Client: The target is the adenylyltransferase SoFic-like C-terminal domain-containing protein from Helicobacter pullorum: MHDDTIALITFYSIKKMLESLSNKDIKEAMNNYSETLKDNTKIYSKDLIDTLFAYPYTKIESLEKTLQITRQTSSKYLKICEELKLLECVNVQKKEILYQCKAF

The starting binder is a nanobody, numbered straight along its chain: QVQLVESGGGLVQPGGSLRLSCAASGSIDNLLSVGWYRQAPGEQRESVASMIDDDFITYADSVKGRFTISRDNAKNTVALQMNSLKPEDTAVYYCHAELDDDYGDEDYWGQGTQVTVSS

A model of the two together, with the target as the first chain:
Amino acid sequence: MHDDTIALITFYSIKKMLESLSNKDIKEAMNNYSETLKDNTKIYSKDLIDTLFAYPYTKIESLEKTLQITRQTSSKYLKICEELKLLECVNVQKKEILYQCKAF
Amino acid sequence: QVQLVESGGGLVQPGGSLRLSCAASGSIDNLLSVGWYRQAPGEQRESVASMIDDDFITYADSVKGRFTISRDNAKNTVALQMNSLKPEDTAVYYCHAELDDDYGDEDYWGQGTQVTVSS
């Protein structure tokens, strides 16, 4: 199976999963993530939470653009979220690091 | 490439203390995280302590309050102070570093140092 075909199939599966979640479920997960980051870290922001939940995947570049931070800071934020069990690293392509909210 | 060398392991009685040290050689300018893992015979390797950018430190529940991770950036060393040691802390302890590689493929491990807590 070609890498492009695998990526499209994976994206569709995750999009389908996100569509099965109710707006109430998503809001509750966002609140839980927000409280976890507030209680355990110094990195919380609404923009961070909004970015994590905006798409099926979050890339290092996603946080760079949305939060206007360095790549090193973006990598740090995503690693902190992974250590808190809020995200998991999903490496769909060899040269791309992808994260996904565990609530999905 | 980075090389990690642990030291400070040994045999200690229950209630005793040990201080592990990990010296890094090579370039660590893009260091994302450092930490300590341990593995007892027949068990999976588990995280003991992790530090991201000096600001975010996590510990395994079993070692909270007894172990302290610290870092000396000037000497490129990471230490694990282990107090109130218990027989269940017996394991090989590994220094671990993850570099901020855009592709997430560069985890570095030390060779390990044995810690034995005998009752």

Consultant: Every complex we discuss is a model, so the structures and binding outcomes are predictions rather than measurements.

Client: The first design changes the binder's isoleucine 52 to glutamate in CDR2 and aspartate 102 to glutamate in CDR3. What do the old residues touch?

Consultant: That is unknown, because the starting binder has no reliable placement on the target. With both mutations, predicted affinity is lower. The placement remains uncertain, so contacts offer no explanation, and the starting sequence stays as the current lead.

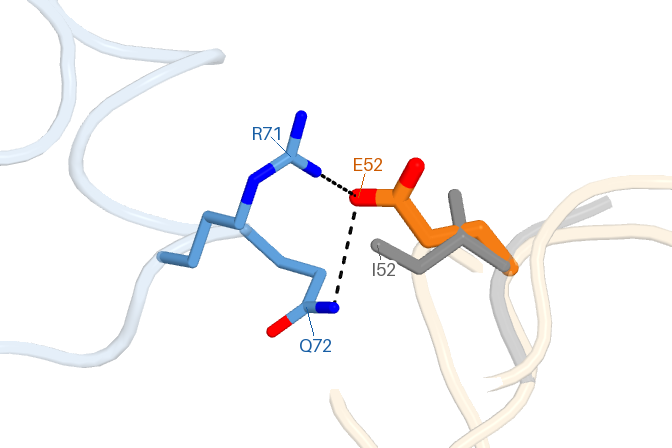
Isoleucine 52 to glutamate near target Arg71 and Gln72, with the old side chain gray, the new one orange and target residues blue. These views use one predicted model apiece and draw its polar contacts as dashes; the text goes by what most predictions agree on, which may be fewer bonds.

Client: What about asparagine 30 to tyrosine, in CDR1?

Consultant: The asparagine's partners are likewise unknown. The modelled interface improves, and this becomes the current lead. The binder now has a credible placement, with Tyr30 resting against Gln72 on a target helix. A broad aromatic ring probably covers that glutamine better than a short amide can.

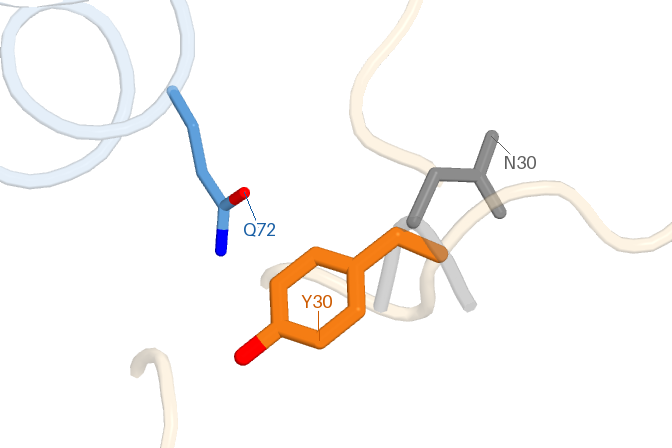
Asparagine 30 to tyrosine, with target Gln72.

Client: And valine 34 to methionine, also in CDR1?

Consultant: Val34 makes no consistent contact with the target. The mutation is predicted to be harmful, so valine stays. The binding arrangement becomes uncertain. Lost contacts cannot explain that, though a longer side chain might disturb the nanobody's own packing beneath the loop.

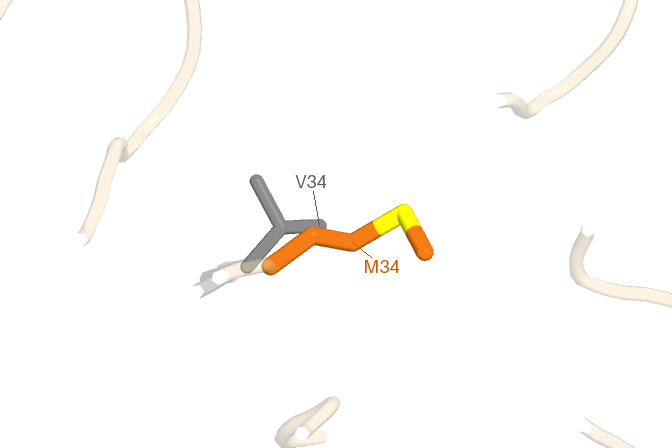
Valine 34 to methionine, with no target residue close enough to draw.

Client: Suppose CDR3 takes aspartate 100 to leucine together with glycine 104 to isoleucine.

Consultant: Asp100 hydrogen-bonds to target Ser75, and Gly104 only grazes target Ile97. Predicted affinity is higher, and both mutations join Tyr30 in the current lead. Leu100 lies against target Gln72, while Ile104 still just brushes Ile97. Binder Asp53 gains a hydrogen bond to Gln72. Meanwhile, binder Ser50 loses its hydrogen bond to target Glu83, and binder Phe56 leaves target Glu83 and Leu84. Nonpolar packing may suit this area better than a charged group, but the pair alone cannot show which mutation matters.

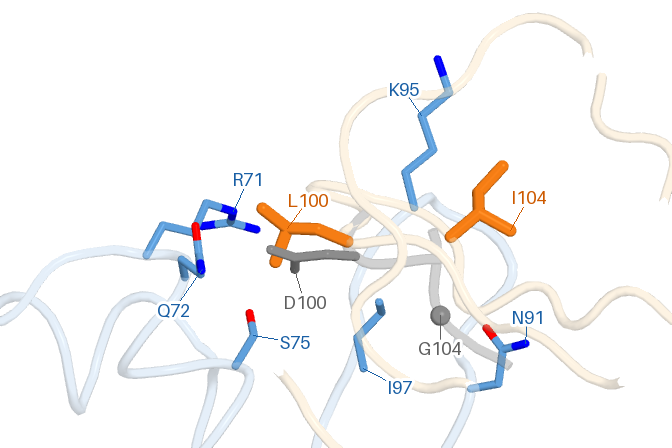
Aspartate 100 to leucine and glycine 104 to isoleucine, with target Arg71, Gln72, Ser75, Asn91, Lys95 and Ile97.

Client: What happens with isoleucine 104 to serine?

Consultant: Ile104 has only that faint contact with target Ile97. The swap is predicted to be harmless but no help, and the current lead keeps isoleucine. Ser104 hydrogen-bonds to target Asn91 through backbone. A large hydrophobic side chain seems unnecessary here, which hints, without proving it, that Leu100 matters more in the earlier pair.

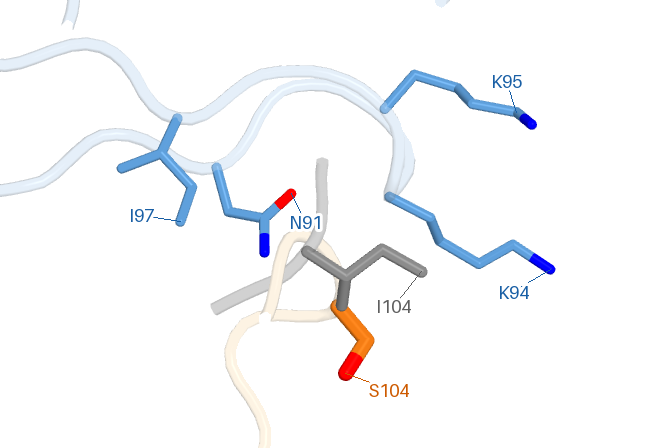
Isoleucine 104 to serine, with target Asn91, Lys94, Lys95 and Ile97.

Client: How does aspartate 102 to glycine fare?

Consultant: Asp102 skims target Arg71 and Lys95. Predicted affinity is about the same, so the mutation is not kept. Gly102 lightly touches target Ile97, and binder Phe56 regains target Leu84. Despite the positive residues nearby, the aspartate's charge apparently contributes little.

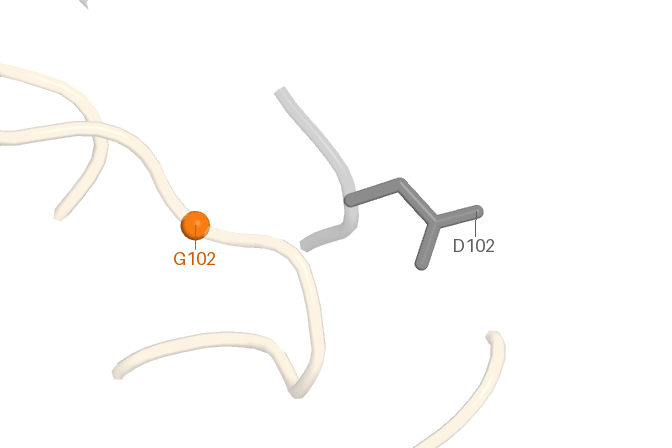
Aspartate 102 to glycine, with no target residue near enough to show.

Client: In CDR2, what does isoleucine 52 to leucine do?

Consultant: In the current lead, Ile52 nestles against Lys76, Lys79, Ile80 and Glu83 along a target helix. The modelled interface deteriorates sharply, and no dependable binding position remains. Leucine has the same size and similar hydrophobicity but branches one carbon farther from the backbone, so the likely issue is shape.

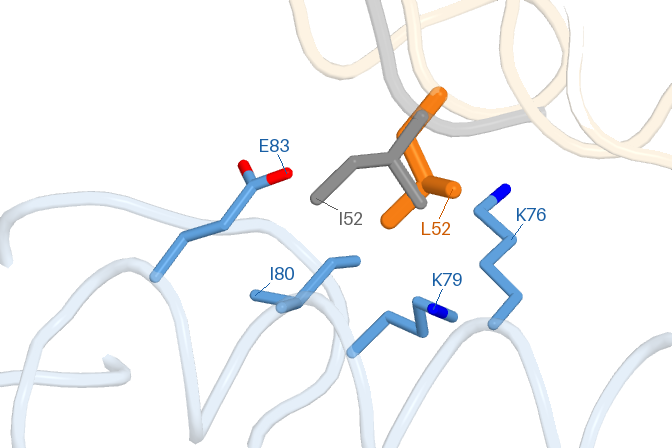
Isoleucine 52 to leucine, with target Lys76, Lys79, Ile80 and Glu83.

Client: And aspartate 55 to tyrosine, in the same loop?

Consultant: Asp55 forms a salt bridge with target Lys76. Predicted affinity is much lower, and the binder can no longer be placed with confidence. Tyrosine removes the negative charge and adds bulk, either of which could upset the pairing with that lysine.

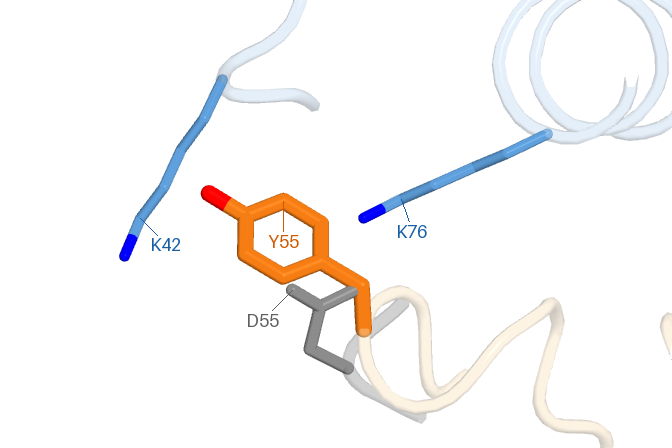
Aspartate 55 to tyrosine, with target Lys42 and Lys76.

Client: Take leucine 32 to arginine in CDR1, combined with isoleucine 52 to phenylalanine.

Consultant: Leu32 sits against target Ser75 and Lys76, beside the patch from Lys76 to Glu83 that binder Ile52 covers. The combination is predicted to be very harmful, leaving the docking unresolved. Arginine brings positive charge toward the target's lysines, and phenylalanine alters a shape-sensitive position. Either could be responsible.

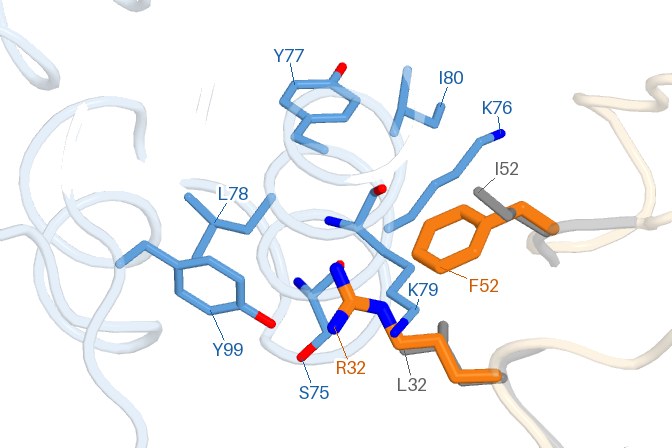
Leucine 32 to arginine and isoleucine 52 to phenylalanine, with target residues including Ser75, Lys76, Lys79 and Ile80.

Client: What about isoleucine 52 to tryptophan by itself?

Consultant: It replaces the same contacts with target Lys76, Lys79, Ile80 and Glu83. Predicted affinity is lower, again without a trustworthy placement. The loss is smaller than with leucine, so bulk alone is not the explanation. Isoleucine's particular fit seems to matter, and it stays.

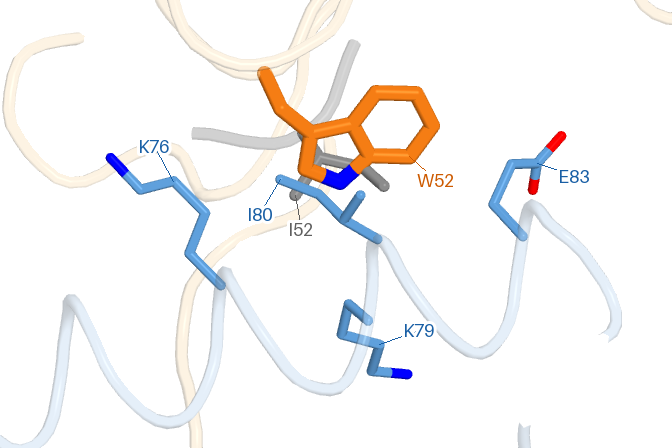
Isoleucine 52 to tryptophan, with target Lys76, Lys79, Ile80 and Glu83.

Client: How about leucine 32 to tyrosine with aspartate 55 to tyrosine?

Consultant: Leu32 contacts target Ser75 and Lys76, and Asp55 pairs with that same lysine. The modelled interface deteriorates badly, and its geometry becomes uncertain. Tyr55 alone already causes a large predicted loss, so this says little about Tyr32.

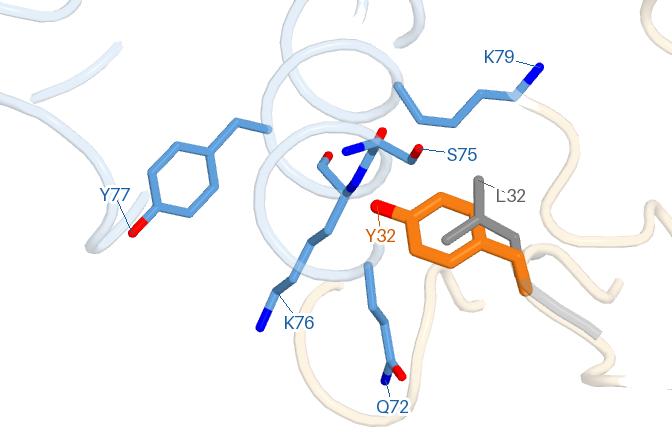
Leucine 32 to tyrosine, with target Gln72, Ser75, Lys76, Tyr77 and Lys79.

Client: What comes of phenylalanine 56 to threonine, in CDR2?

Consultant: Phe56 leans on Thr41 in a target loop and Ile80 in the target helix. Predicted affinity is far lower, with no settled arrangement to inspect. A small, polar threonine probably cannot span the surface that the ring covers.

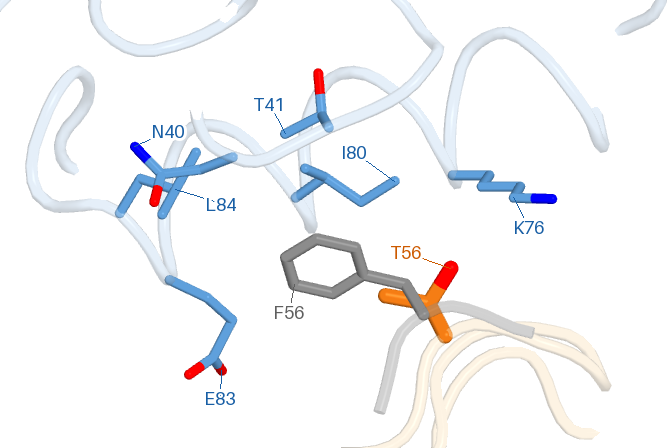
Phenylalanine 56 to threonine, with target Asn40, Thr41, Lys76, Ile80, Glu83 and Leu84.

Client: And if the binder goes from tyrosine 30 to asparagine?

Consultant: That restores the starting residue in place of the ring lying on target Gln72. The reversal is predicted to be harmful, and the placement turns unreliable. The tyrosine appears to matter even with Leu100 and Ile104 present.

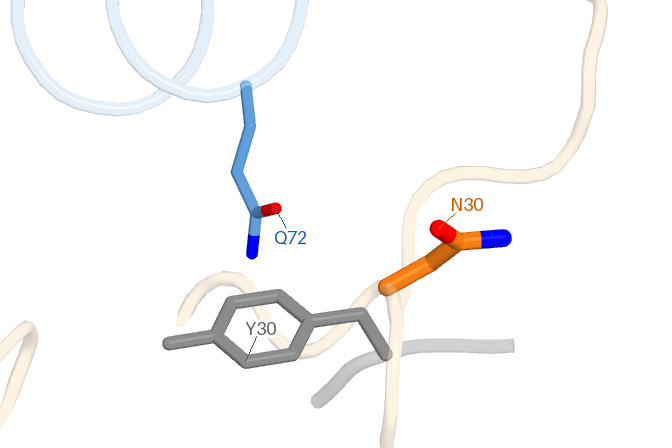
Tyrosine 30 to asparagine, with target Gln72.

Client: What does aspartate 55 to glutamate give?

Consultant: Asp55 holds the salt bridge to target Lys76. With glutamate, the modelled interface deteriorates severely, and no convincing complex emerges. The charge is retained, so charge alone is not enough. Since tyrosine also does poorly, the position probably needs aspartate's short reach, either to meet the lysine or to shape the CDR2 turn.

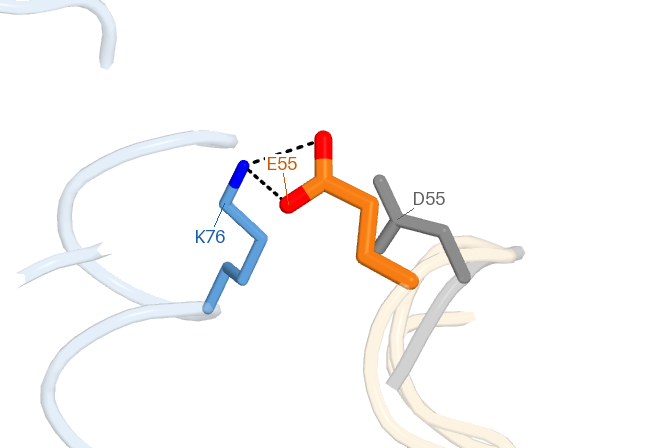
Aspartate 55 to glutamate, with target Lys76.

Client: In CDR3, how does tyrosine 103 to arginine compare?

Consultant: Tyr103 rests on Lys95 in a target loop. Predicted affinity is essentially unchanged, and the current lead retains tyrosine. Arg103 makes glancing contact with target Ile97, while binder Phe56 picks up target Leu84. Tolerating such different chemistry suggests that this part of CDR3 is loosely held.

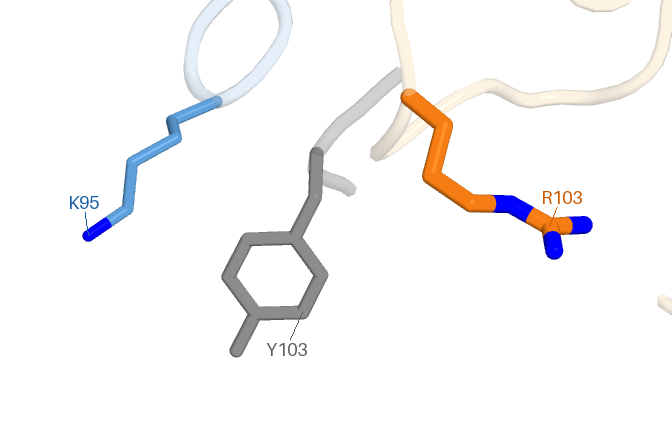
Tyrosine 103 to arginine, with target Lys95.

Client: Consider aspartate 53 to threonine in CDR2, plus aspartate 102 to isoleucine.

Consultant: Asp53 hydrogen-bonds to target Gln72 and lies against target Lys76, forming a salt bridge with it. Asp102 only skirts target Arg71 and Lys95. Together the mutations are predicted to be very harmful, and the binder's position is left in doubt. Because position 102 tolerates glycine, losing Asp53 is the likelier cause, although a bulky isoleucine could bring its own problems.

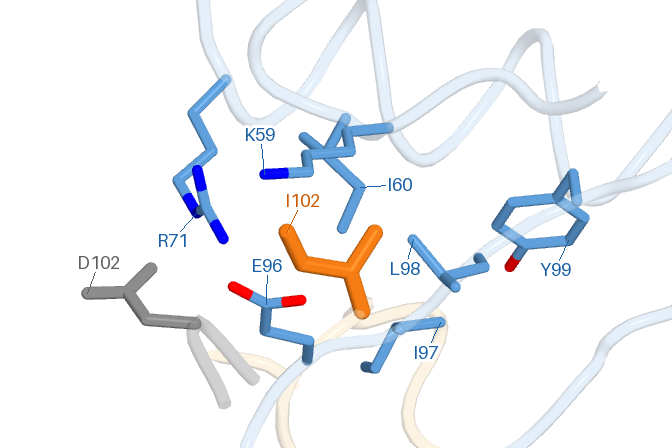
Aspartate 102 to isoleucine, with target residues including Ile60, Arg71, Ile97 and Tyr99.

Client: What about tyrosine 30 to asparagine alongside aspartate 101 to asparagine in CDR3?

Consultant: Tyr30 covers target Gln72, and Asp101 is in marginal contact with target Ile60, Arg71 and Ile97. Predicted affinity is lower, so neither is kept. Asn30 scarcely reaches Gln72, and Asn101 has no stable partner. Binder Asp53 loses its hydrogen bond to Gln72, and binder Asp55 its salt bridge to target Lys76. Binder Phe56 gains target Glu83 and Leu84, and binder Tyr103 gains Ile60, evidently without compensating. Removing Tyr30 could account for the loss, as it does alone.

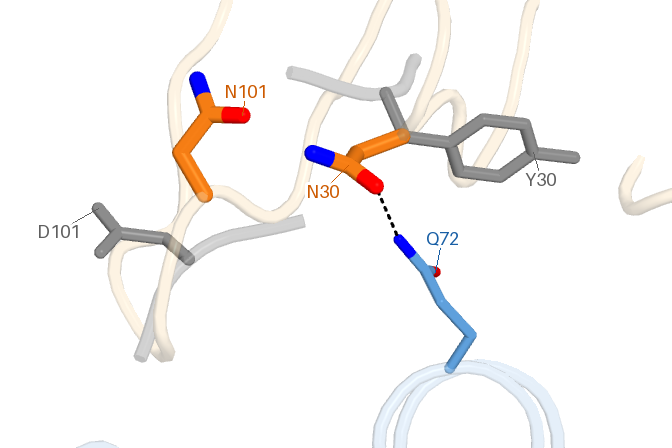
Tyrosine 30 to asparagine and aspartate 101 to asparagine, with target Gln72.

Client: And aspartate 105 to leucine, in CDR3?

Consultant: Asp105 hardly touches target Asn91. The modelled interface improves greatly, making this the current lead. Leu105 settles against target Ile97. Binder Asp29 gains a salt bridge to target Arg71, and binder Phe56 extends onto target Glu83 and Leu84, while binder Asp53 gives up its hydrogen bond to target Gln72. Replacing a little-used charge with a hydrophobic partner for Ile97 plausibly anchors CDR3 and helps the other loops seat.

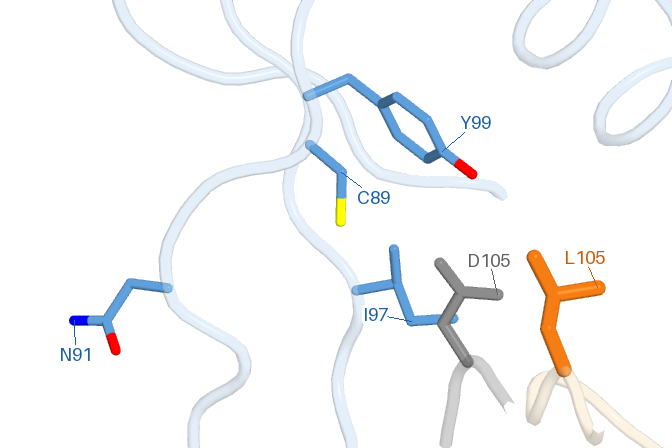
Aspartate 105 to leucine, with target Cys89, Asn91, Ile97 and Tyr99.

Client: Which design is best overall?

Consultant: That one, carrying Tyr30, Leu100, Ile104 and Leu105. Its predicted affinity is far higher than the starting binder's, though confidence in the modelled interface is only moderate. Its sequence is: QVQLVESGGGLVQPGGSLRLSCAASGSIDYLLSVGWYRQAPGEQRESVASMIDDDFITYADSVKGRFTISRDNAKNTVALQMNSLKPEDTAVYYCHAELLDDYILEDYWGQGTQVTVSS

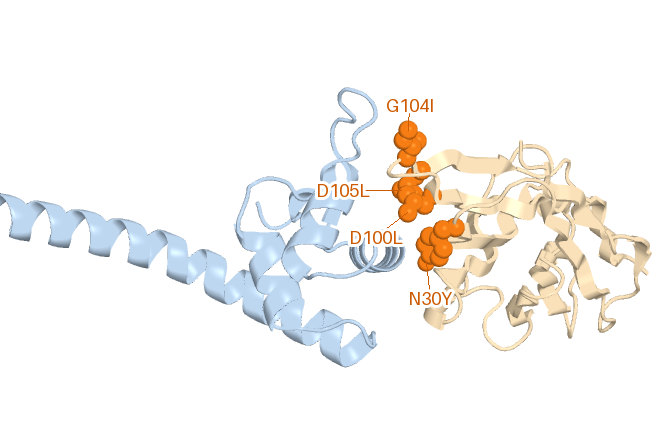
The whole final complex, with the target pale blue, the binder pale orange and side chains that differ from the start as orange spheres.

Client: So what does this target want from a binder?

Consultant: The predictions favor close coverage of the target helix from Arg71 to Leu84. On the binder, that means an aromatic ring at 30 against Gln72, isoleucine at 52 against Lys76, Lys79, Ile80 and Glu83, and phenylalanine at 56 across Thr41, Ile80, Glu83 and Leu84. Binder Leu32 also covers this helix, though it is never changed alone.

The target's positive residues are met by acids. Lys76 pairs with binder Asp55, where even glutamate is disfavored, and with binder Asp53. Arg71 pairs with binder Asp29 and Lys79 with binder Glu98, although those binder positions are untested.

In CDR3, the predictions favor leucine at 105 for target Ile97, and probably leucine at 100, which ends up against target Arg71. Binder positions 102 to 104 tolerate substitutions before Leu105 arrives, but may be less forgiving afterward. In the final model, binder Asp102 hydrogen-bonds to Arg71 through backbone, binder Tyr103 lies among target Ile60, Glu61, Glu64 and Arg71 with a hydrogen bond to Glu64, and binder Ile104 meets target Lys95.

The changes to avoid in the binder are shrinking the rings at 30 and 56, putting methionine at 34, and replacing Ile52 or Asp55, even with their closest chemical relatives.